The surface this nanobody covers on NirD, the small subunit of nitrite reductase, is made mostly of loops, where hydrophobic side chains and accessible backbone groups lie among acidic residues.

Target sequence: MTETTTETPTETPTETTTETTETARDIRVVRLAAGDDWLAVCDRSLLTPGRGVAALLPDGRQVALFLDRAGRAYAIDNRDPFTGAYVLSRGLVGSDGGQPFIASPLLKQRFDLATGACLDDDEVTVAVFEVRAD

Starting nanobody: QVQLQESGGGLVQAGGSLRLSCAASGSGYIINIMGWYRQAPGKQRELVAAIGVLGKTKYANSVKGRFTISRDNAANTVYLQMNSLKPEDTAVYYCNVKAQRYGLGAEDYWGQGTQVTVSS

Predicted complex (target, then binder):
């Protein structure tokens, strides 16, 4: 019924700009747009549909990352705007009319993963990050 | 920058109707919320109606049942149908858009305002 485990954060990606990978470029890494650059934030294999991952960016922002069943990646601010807690990556993933959302684990407000809009309060949004995986 | 073009205001007799529209333009934005505020002389600007990208609406109590907000997401245009207008609806009506660029929080953008005058 209720998930009882304290979520242990899955691996917080280390910034990878200091190391050259030995495999095919970028095919297995999730990247976020950061100004004019693309920042590698985690191995794509860490993302599974329905399970979010939190990443800490070099500028201190914390991003929640998600994958849908079609392999499309989504990235939103990890901060729940109703509570201030950095928990959205641990939320319940769902879909409304084909649009994926995340429900906060605390107060259950739902956020559209593509637009950042709160489905439960139109005046609230979370920041959406431009992301690619593949 | 998001740019807003408002239209549809004017002078109307009490009991009449007006339809406001506001088209938002600008590339690279997610337009989350569109809506209308109004400000009468000597009063604070107040929310009239808002509509989110998924179609959920919110209305000031003073306009419920008389005003209807709608939105065309493909055209990034919001409409306010104002029926059964009363003299107390007289105000400057401002289009408001809450929009974000990727990686940045949402910001408010405002139209220049359009006058609605309801004569008794």
């Amino acid at each position: 019924m209720t998930e009882t485990t304290t979520e242990t954060p899955t691996e917080t990606p280390t910034e990878t700009t200091t190391e050259t990978t030995e495999t095919a470029r970028d095919i297995r890494v999730v990247r976020l747009a950061a100004g004019d650059d693309w920042l590698a934030v985690c191995d794509r294999s860490l993302l599974t549909p329905g399970r979010g991952v939190a990443a800490l960016l070099p500028d201190g922002r914390q991003v929640a990352l998600f994958l849908d069943r079609a392999g499309r990646a989504y990235a939103i601010d990890n901060r729940d705007p109703f509570t201030g807690a950095y928990v959205l990556s641990r939320g319940l993933v769902g879909s409304d009319g084909g649009q994926p959302f995340i429900a906060s684990p605390l107060l259950k407000q739902r956020f559209d993963l593509a637009t950042g809009a709160c489905l439960d309060d139109d005046e609230v949004t979370v920041a959406v990050f431009e992301v690619r995986a593949d | 920058q998001v740019q807003l073009q408002e239209s549809g205001g004017g002078l109307v007799q009490a009991g009449g109707s007006l339809r406001l529209s506001c088209a938002a333009s600008g590339s690279g934005y997610i337009i989350n919320i569109m809506g209308w505020y109004r400000q009468a002389p000597g009063k604070q600007r107040e929310l009239v109606a808002a509509i989110g990208v998924l179609g959920k609406t919110k209305y000031a109590n003073s306009v419920k049942g008389r005003f209807t907000i709608s939105r065309d997401n493909a055209a990034n245009t919001v409409y306010l149908q104002m029926n059964s207008l009363k003299p107390e609806d007289t105000a400057v009506y401002y289009c408001n858009v809450k929009a974000q660029r990727y990686g940045l929080g949402a910001e408010d953008y405002w139209g220049q305002g359009t006058q609605v005058t309801v004569s008794s």

Residues are numbered sequentially along each chain, not by an antibody scheme. Every structure, gain and loss described here was computed, not measured.

At the start, the binder's CDR1 lay against target Thr115, Asp122, Glu123, Thr125 and Val128, while CDR2 reached Leu119. CDR3 hydrogen-bonded to the target backbone and to Arg61.

In our computational screen, the first candidate, Ile33Lys/Gly103Met, was predicted to weaken binding greatly. Binder Ile33 had rested against target Asp122 and Glu123, and the backbone of Gly103 had hydrogen-bonded to target Arg61 and Val128. The candidate could not be placed reliably on the target. Lysine might suit acidic neighbours, but methionine may have crowded a close backbone approach.

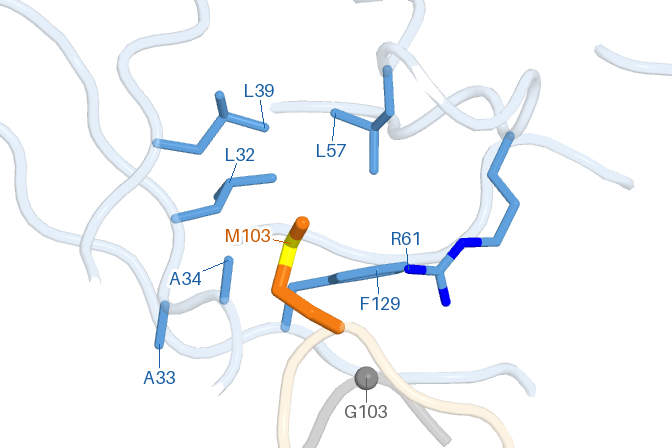
Gly103Met is shown near target Arg61 and Phe129, with the old residue in gray, the new in orange and the target's residues in blue. These views use one predicted model apiece and draw its polar contacts as dashes; some don't hold up in repeat predictions, and the text doesn't count them.

Where Gly52Arg/Tyr102Ser/Gly105Thr was made, predicted affinity slipped. No dependable complex emerged. Binder Tyr102 had covered target Val128, Phe129 and Glu130, a stretch that serine is probably too small to span. Both glycines had only grazed the target, and their replacements added bulk.

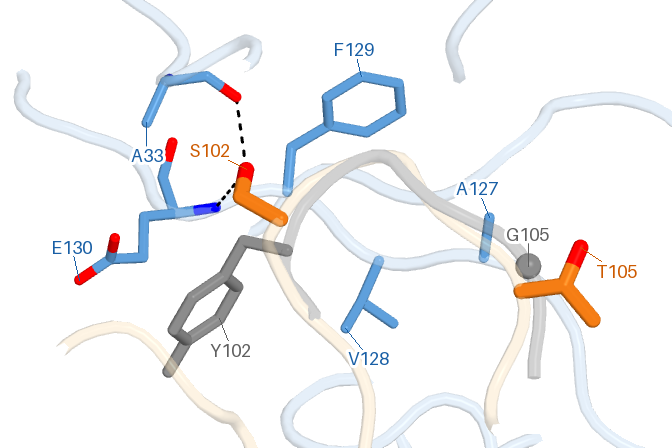
Tyr102Ser and Gly105Thr are shown beside target Ala127, Val128, Phe129 and Glu130.

With Ile30Lys/Tyr102Ile/Gly103Glu, modelled binding went down sharply. The binding mode was uncertain, so any explanation is inference. Lysine put a charge where binder Ile30 had touched target Thr115 and Val128, while CDR3 lost both its contacting ring and the adjacent glycine.

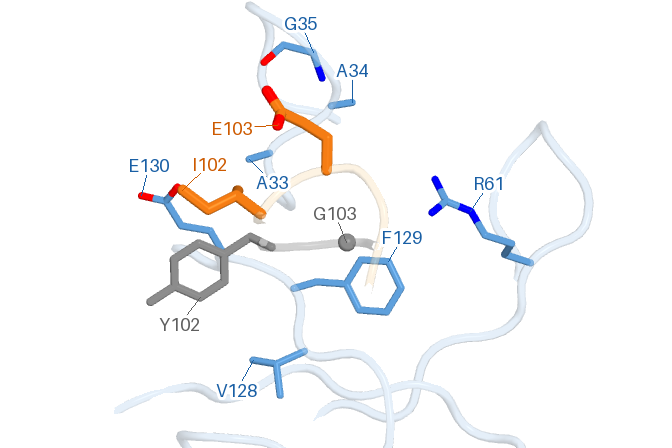
Tyr102Ile and Gly103Glu are shown with target Arg61, Val128, Phe129 and Glu130.

Asn32Ile/Leu54Phe/Tyr102Phe was predicted to strengthen binding greatly. Binder residue 32 traded a hydrogen bond to the backbone of target Thr115 for packing against Thr115, Ala117 and Thr125. In CDR2, Leu54 had met only target Leu119, whereas phenylalanine also reached Asp112, Ala117 and Asp122. Phe102 kept the tyrosine's partners. Elsewhere, binder Lys98 gained a hydrogen bond to the Glu123 backbone, while Ile30 lost its packing and Gln100 its hydrogen bond with Val128. Broader nonpolar coverage plausibly explains the gain, though no single substitution can be credited. All three were carried forward.

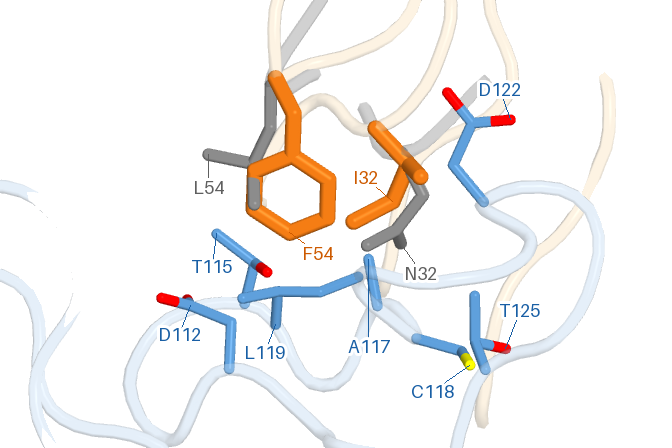
Leu54Phe and Asn32Ile are shown among target Asp112, Thr115, Ala117, Leu119, Asp122 and Thr125.

When Gly52Tyr/Phe54Tyr/Gly103Ser was added to that design, computed affinity fell steeply. Tyr52 hydrogen-bonded to target Asp122, and Ser103 kept the glycine's backbone bonds while touching Phe129. However, Tyr54 retained only Leu119, and binder Ile32 came away from Thr115 and Ala117. The new polar contacts apparently did not repay the lost packing.

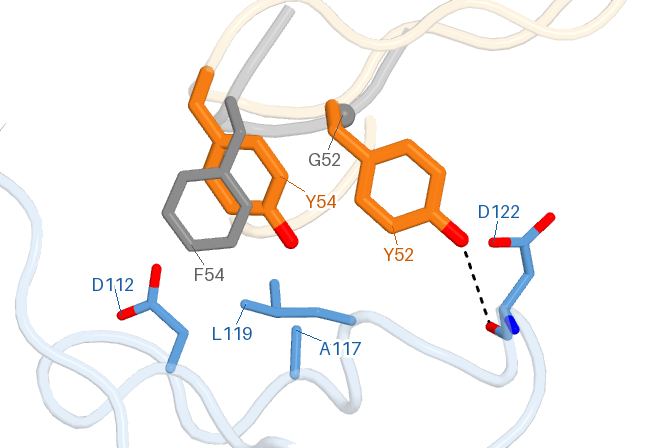
Phe54Tyr and Gly52Tyr are shown near target Asp112, Ala117, Leu119 and Asp122, with the old binder laid onto the new pose.

Predicted binding also went far down with Gly52Ser/Gln100Arg/Phe102Leu. The model found no convincing placement. Binder Gln100 had hydrogen-bonded to the backbone of target Thr115 and Val126. Its amide can both donate and accept hydrogen bonds, an arrangement the longer, donor-only arginine side chain probably could not reproduce. Leucine also removed the flat ring at 102.

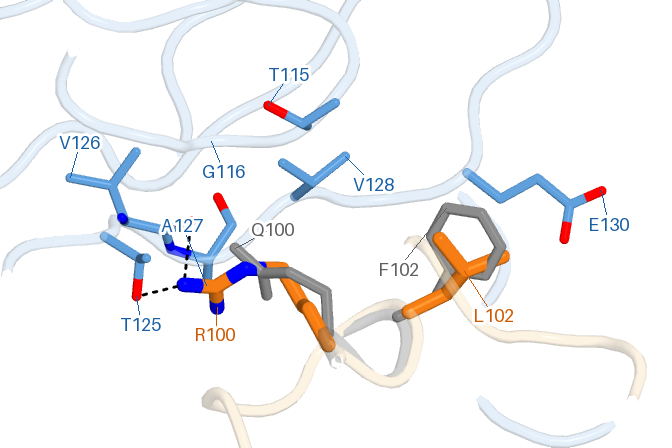
Gln100Arg and Phe102Leu are shown with target Thr115, Val126, Val128 and Glu130.

In the screen, Phe54Trp/Phe102Tyr/Gly105Ser was predicted to weaken binding. Tryptophan hydrogen-bonded to target Gln99 and Asp112 and reached Asp96, but left Ala117 and Asp122. Tyr102 kept the same partners, and Ser105 made no lasting contact. Binder Ile30 and Gln100 recovered their links to Val128, yet Ile32 lost Thr115, and Glu123 lost both its packing with binder Ile33 and its salt bridge with Lys58. The larger ring may have shifted the binder's seating.

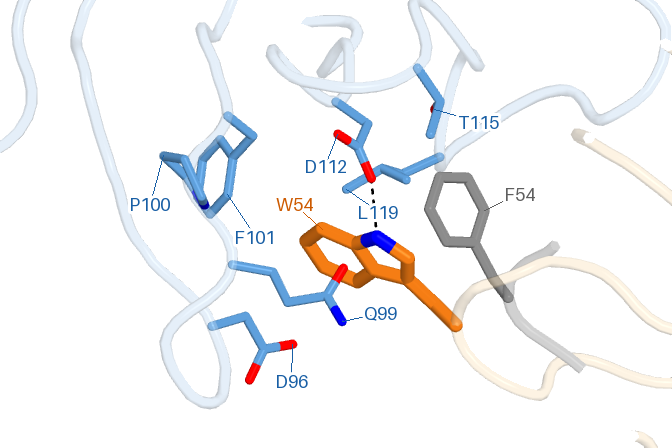
Phe54Trp is shown among target Asp96, Gln99, Asp112 and Leu119.

Where Leu104Gly/Asp108Glu was made, predicted affinity climbed. Neither original CDR3 residue had held a steady contact. Gly104 merely brushed target Ala127 and Val128, and Glu108 found no regular partner. Binder Ile30 regained Val128, while Ile32 lost Thr115, Ile33 lost Asp122 and Lys58 lost its salt bridge. These contacts do not explain the gain, although glycine may have let the loop settle more easily. This candidate became the best design so far, and both substitutions were retained.

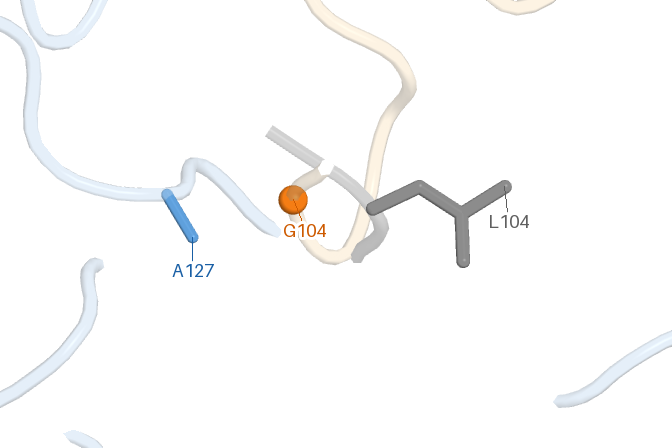
Leu104Gly is shown beside target Ala127.

With Phe102Ile/Gly103His, computed binding dropped far below that design's. No trustworthy pose was obtained. Branched isoleucine probably covered target Val128 through Glu130 less well than the ring had, and histidine added bulk where the binder's backbone had met Arg61 and Val128.

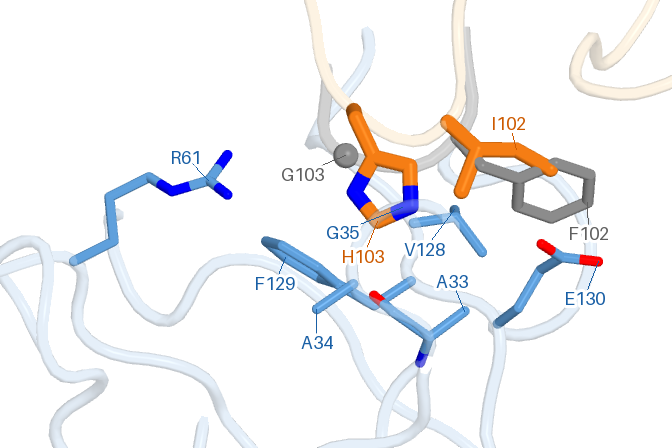
Gly103His and Phe102Ile are laid onto the earlier design's pose near target Arg61, Val128, Phe129 and Glu130.

Phe54Arg/Gln100Arg/Glu107Tyr was predicted to weaken binding severely. Its position on the target was unresolved. Positive charge might seem suited to an acidic surface, but the arginines replaced a ring lying across target Ala117 and Leu119 and an amide bonded to target backbone. Binder Glu107 had made no stable contact.

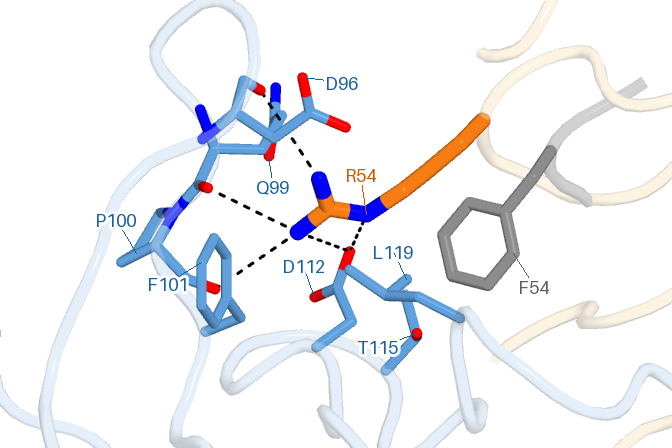
Phe54Arg is shown with target Asp96, Gln99, Asp112 and Leu119.

Where Phe54Trp/Gln100Tyr was made, modelled affinity fell a long way. No reliable complex was found. Binder Phe54 had fitted among target Gln99, Asp112, Ala117, Leu119 and Asp122, and Gln100 against the backbone of Thr115 and Val126. Enlarging both side chains may have prevented that fit.

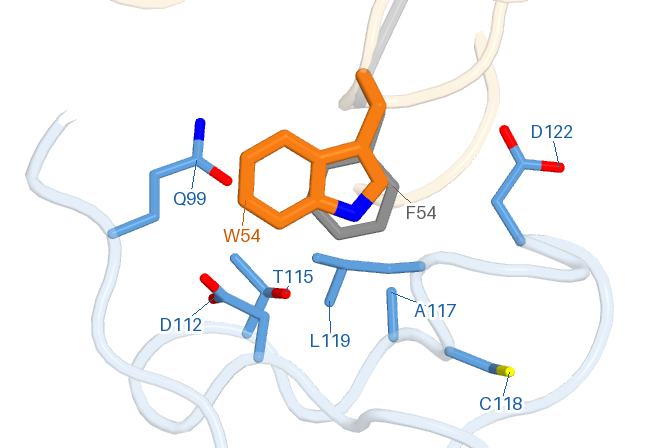
Phe54Trp is laid onto the earlier design's pose among target Gln99, Asp112, Ala117, Leu119 and Asp122.

With Ile32Ala/Phe54Met/Phe102Tyr, expected binding went down heavily. The pose was again uncertain. Alanine offered little to replace binder Ile32 against target Ala117 and Thr125, and flexible methionine lacked the ring's broad face. Tyr102 had made its contacts in earlier designs, so it seems the least likely cause.

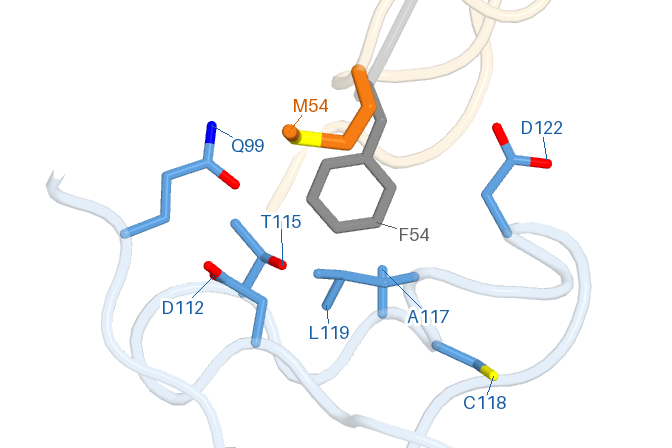
Phe54Met is overlaid on the earlier design's pose near target Asp112, Ala117 and Leu119.

The screen predicted much weaker binding for Ile32Leu/Ile33Asn/Phe54Asp. It gave no credible placement. Aspartate put a negative charge where the ring had met target Asp112 and Asp122, inviting repulsion. The CDR1 substitutions also altered the side chains that had rested on Ala117, Thr125 and Glu123.

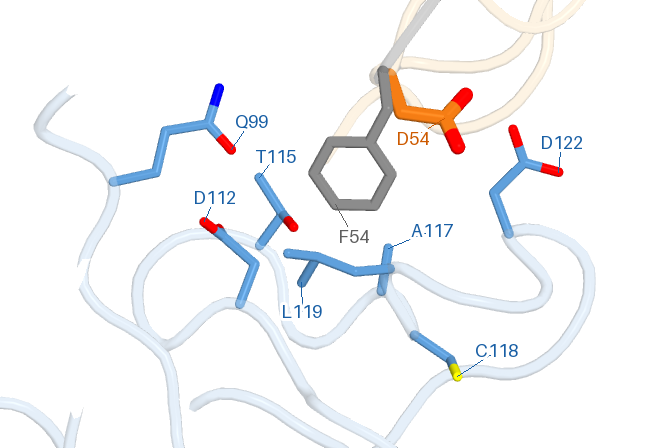
Phe54Asp is laid onto the earlier design's pose beside target Asp112, Leu119 and Asp122.

Where Phe54Leu/Gly103Asp/Gly104Arg was made, predicted affinity dropped sharply. The complex could not be modelled with confidence. Leucine at 54 had covered less of the target in the starting design, and replacing both glycines may have hindered CDR3 from approaching target Arg61 and Val128.

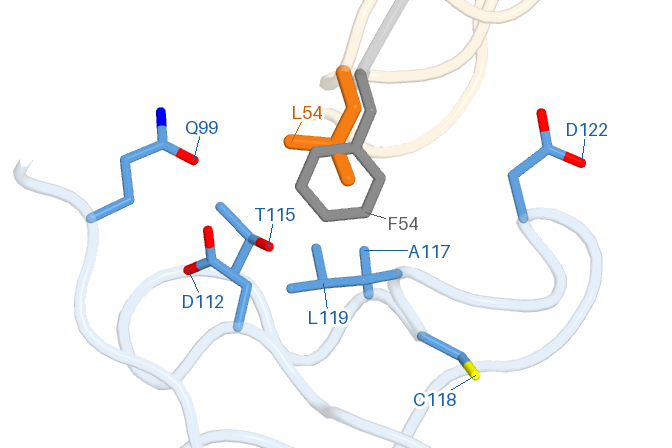
Phe54Leu is shown with target Gln99, Asp112, Ala117, Leu119 and Asp122.

With Lys56Pro/Gly103Gln, computed binding went down by a wide margin. No clear binding mode remained. Binder Lys56 had only skimmed target Asp122, but proline could have distorted CDR2. Glutamine, like every replacement of Gly103 before it, restricted a backbone that had bonded directly to the target.

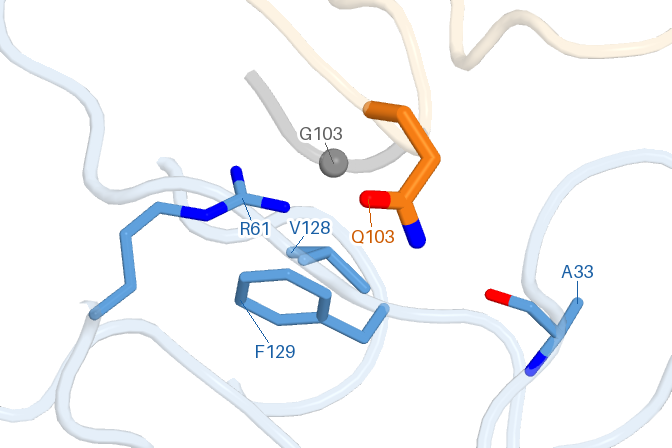
Gly103Gln is overlaid on the earlier design's pose near target Ala33, Arg61, Val128 and Phe129.

Val53Pro/Phe54Gln/Gly104Ala was predicted to weaken binding greatly. Pro53 settled against target Thr115, which valine had scarcely reached, and binder Gln100 gained packing against Ala127 and Val128. However, Gln54 only grazed Gln99, Asp112 and Leu119, Ala104 held no contact, and binder Ile30 and Ile33 lost Val128 and Glu123 respectively. Thinner packing by CDR1 and CDR2 is a plausible explanation.

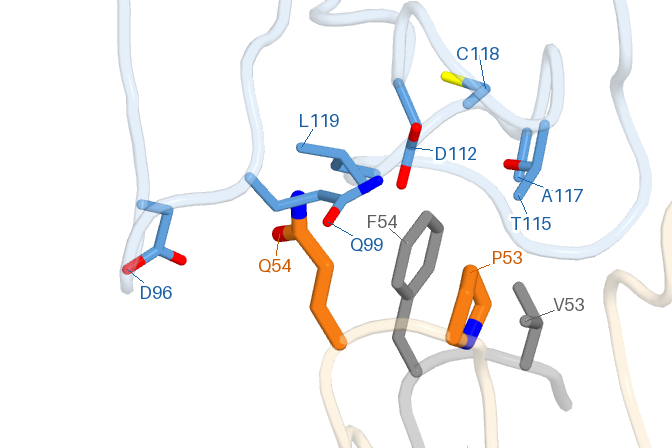
Phe54Gln and Val53Pro are shown with target Gln99, Asp112, Thr115 and Leu119.

The best design overall carried Asn32Ile/Leu54Phe/Tyr102Phe/Leu104Gly/Asp108Glu. It was predicted to bind far better than the starting nanobody, with moderate confidence in the modelled interface.

Final sequence: QVQLQESGGGLVQAGGSLRLSCAASGSGYIIIIMGWYRQAPGKQRELVAAIGVFGKTKYANSVKGRFTISRDNAANTVYLQMNSLKPEDTAVYYCNVKAQRFGGGAEEYWGQGTQVTVSS

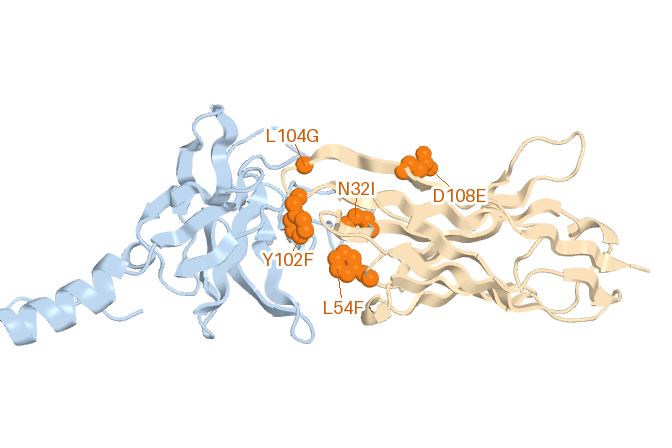
The whole final complex is shown with the target in pale blue, the binder in pale orange and the side chains that differ from the start as orange spheres.

Against this target, the predictions favored nonpolar packing combined with hydrogen bonds to the target's backbone. In CDR1, isoleucines at 30, 32 and 33 together covered target Thr115, Ala117, Glu123, Thr125 and Val128. In CDR2, phenylalanine at 54 spanned the patch around Ala117 and Leu119. In CDR3, the favored arrangement was Gln100 bonding to the backbone of Thr115 and Val126, an aromatic ring at 102 over Val128 through Glu130, and Gly103 beside Arg61 and Val128. Gly104 and Glu108 were favored as a pair, for reasons the contacts left unclear.

Candidates fared worse whenever they replaced Gly103, enlarged Gln100, removed the ring at 102 or exchanged Phe54, even for another aromatic residue. Those that added lysine or arginine also lost, despite the acidic surface. Because the substitutions always came in groups, these predicted preferences describe combinations, and the cost of each change alone remains unknown.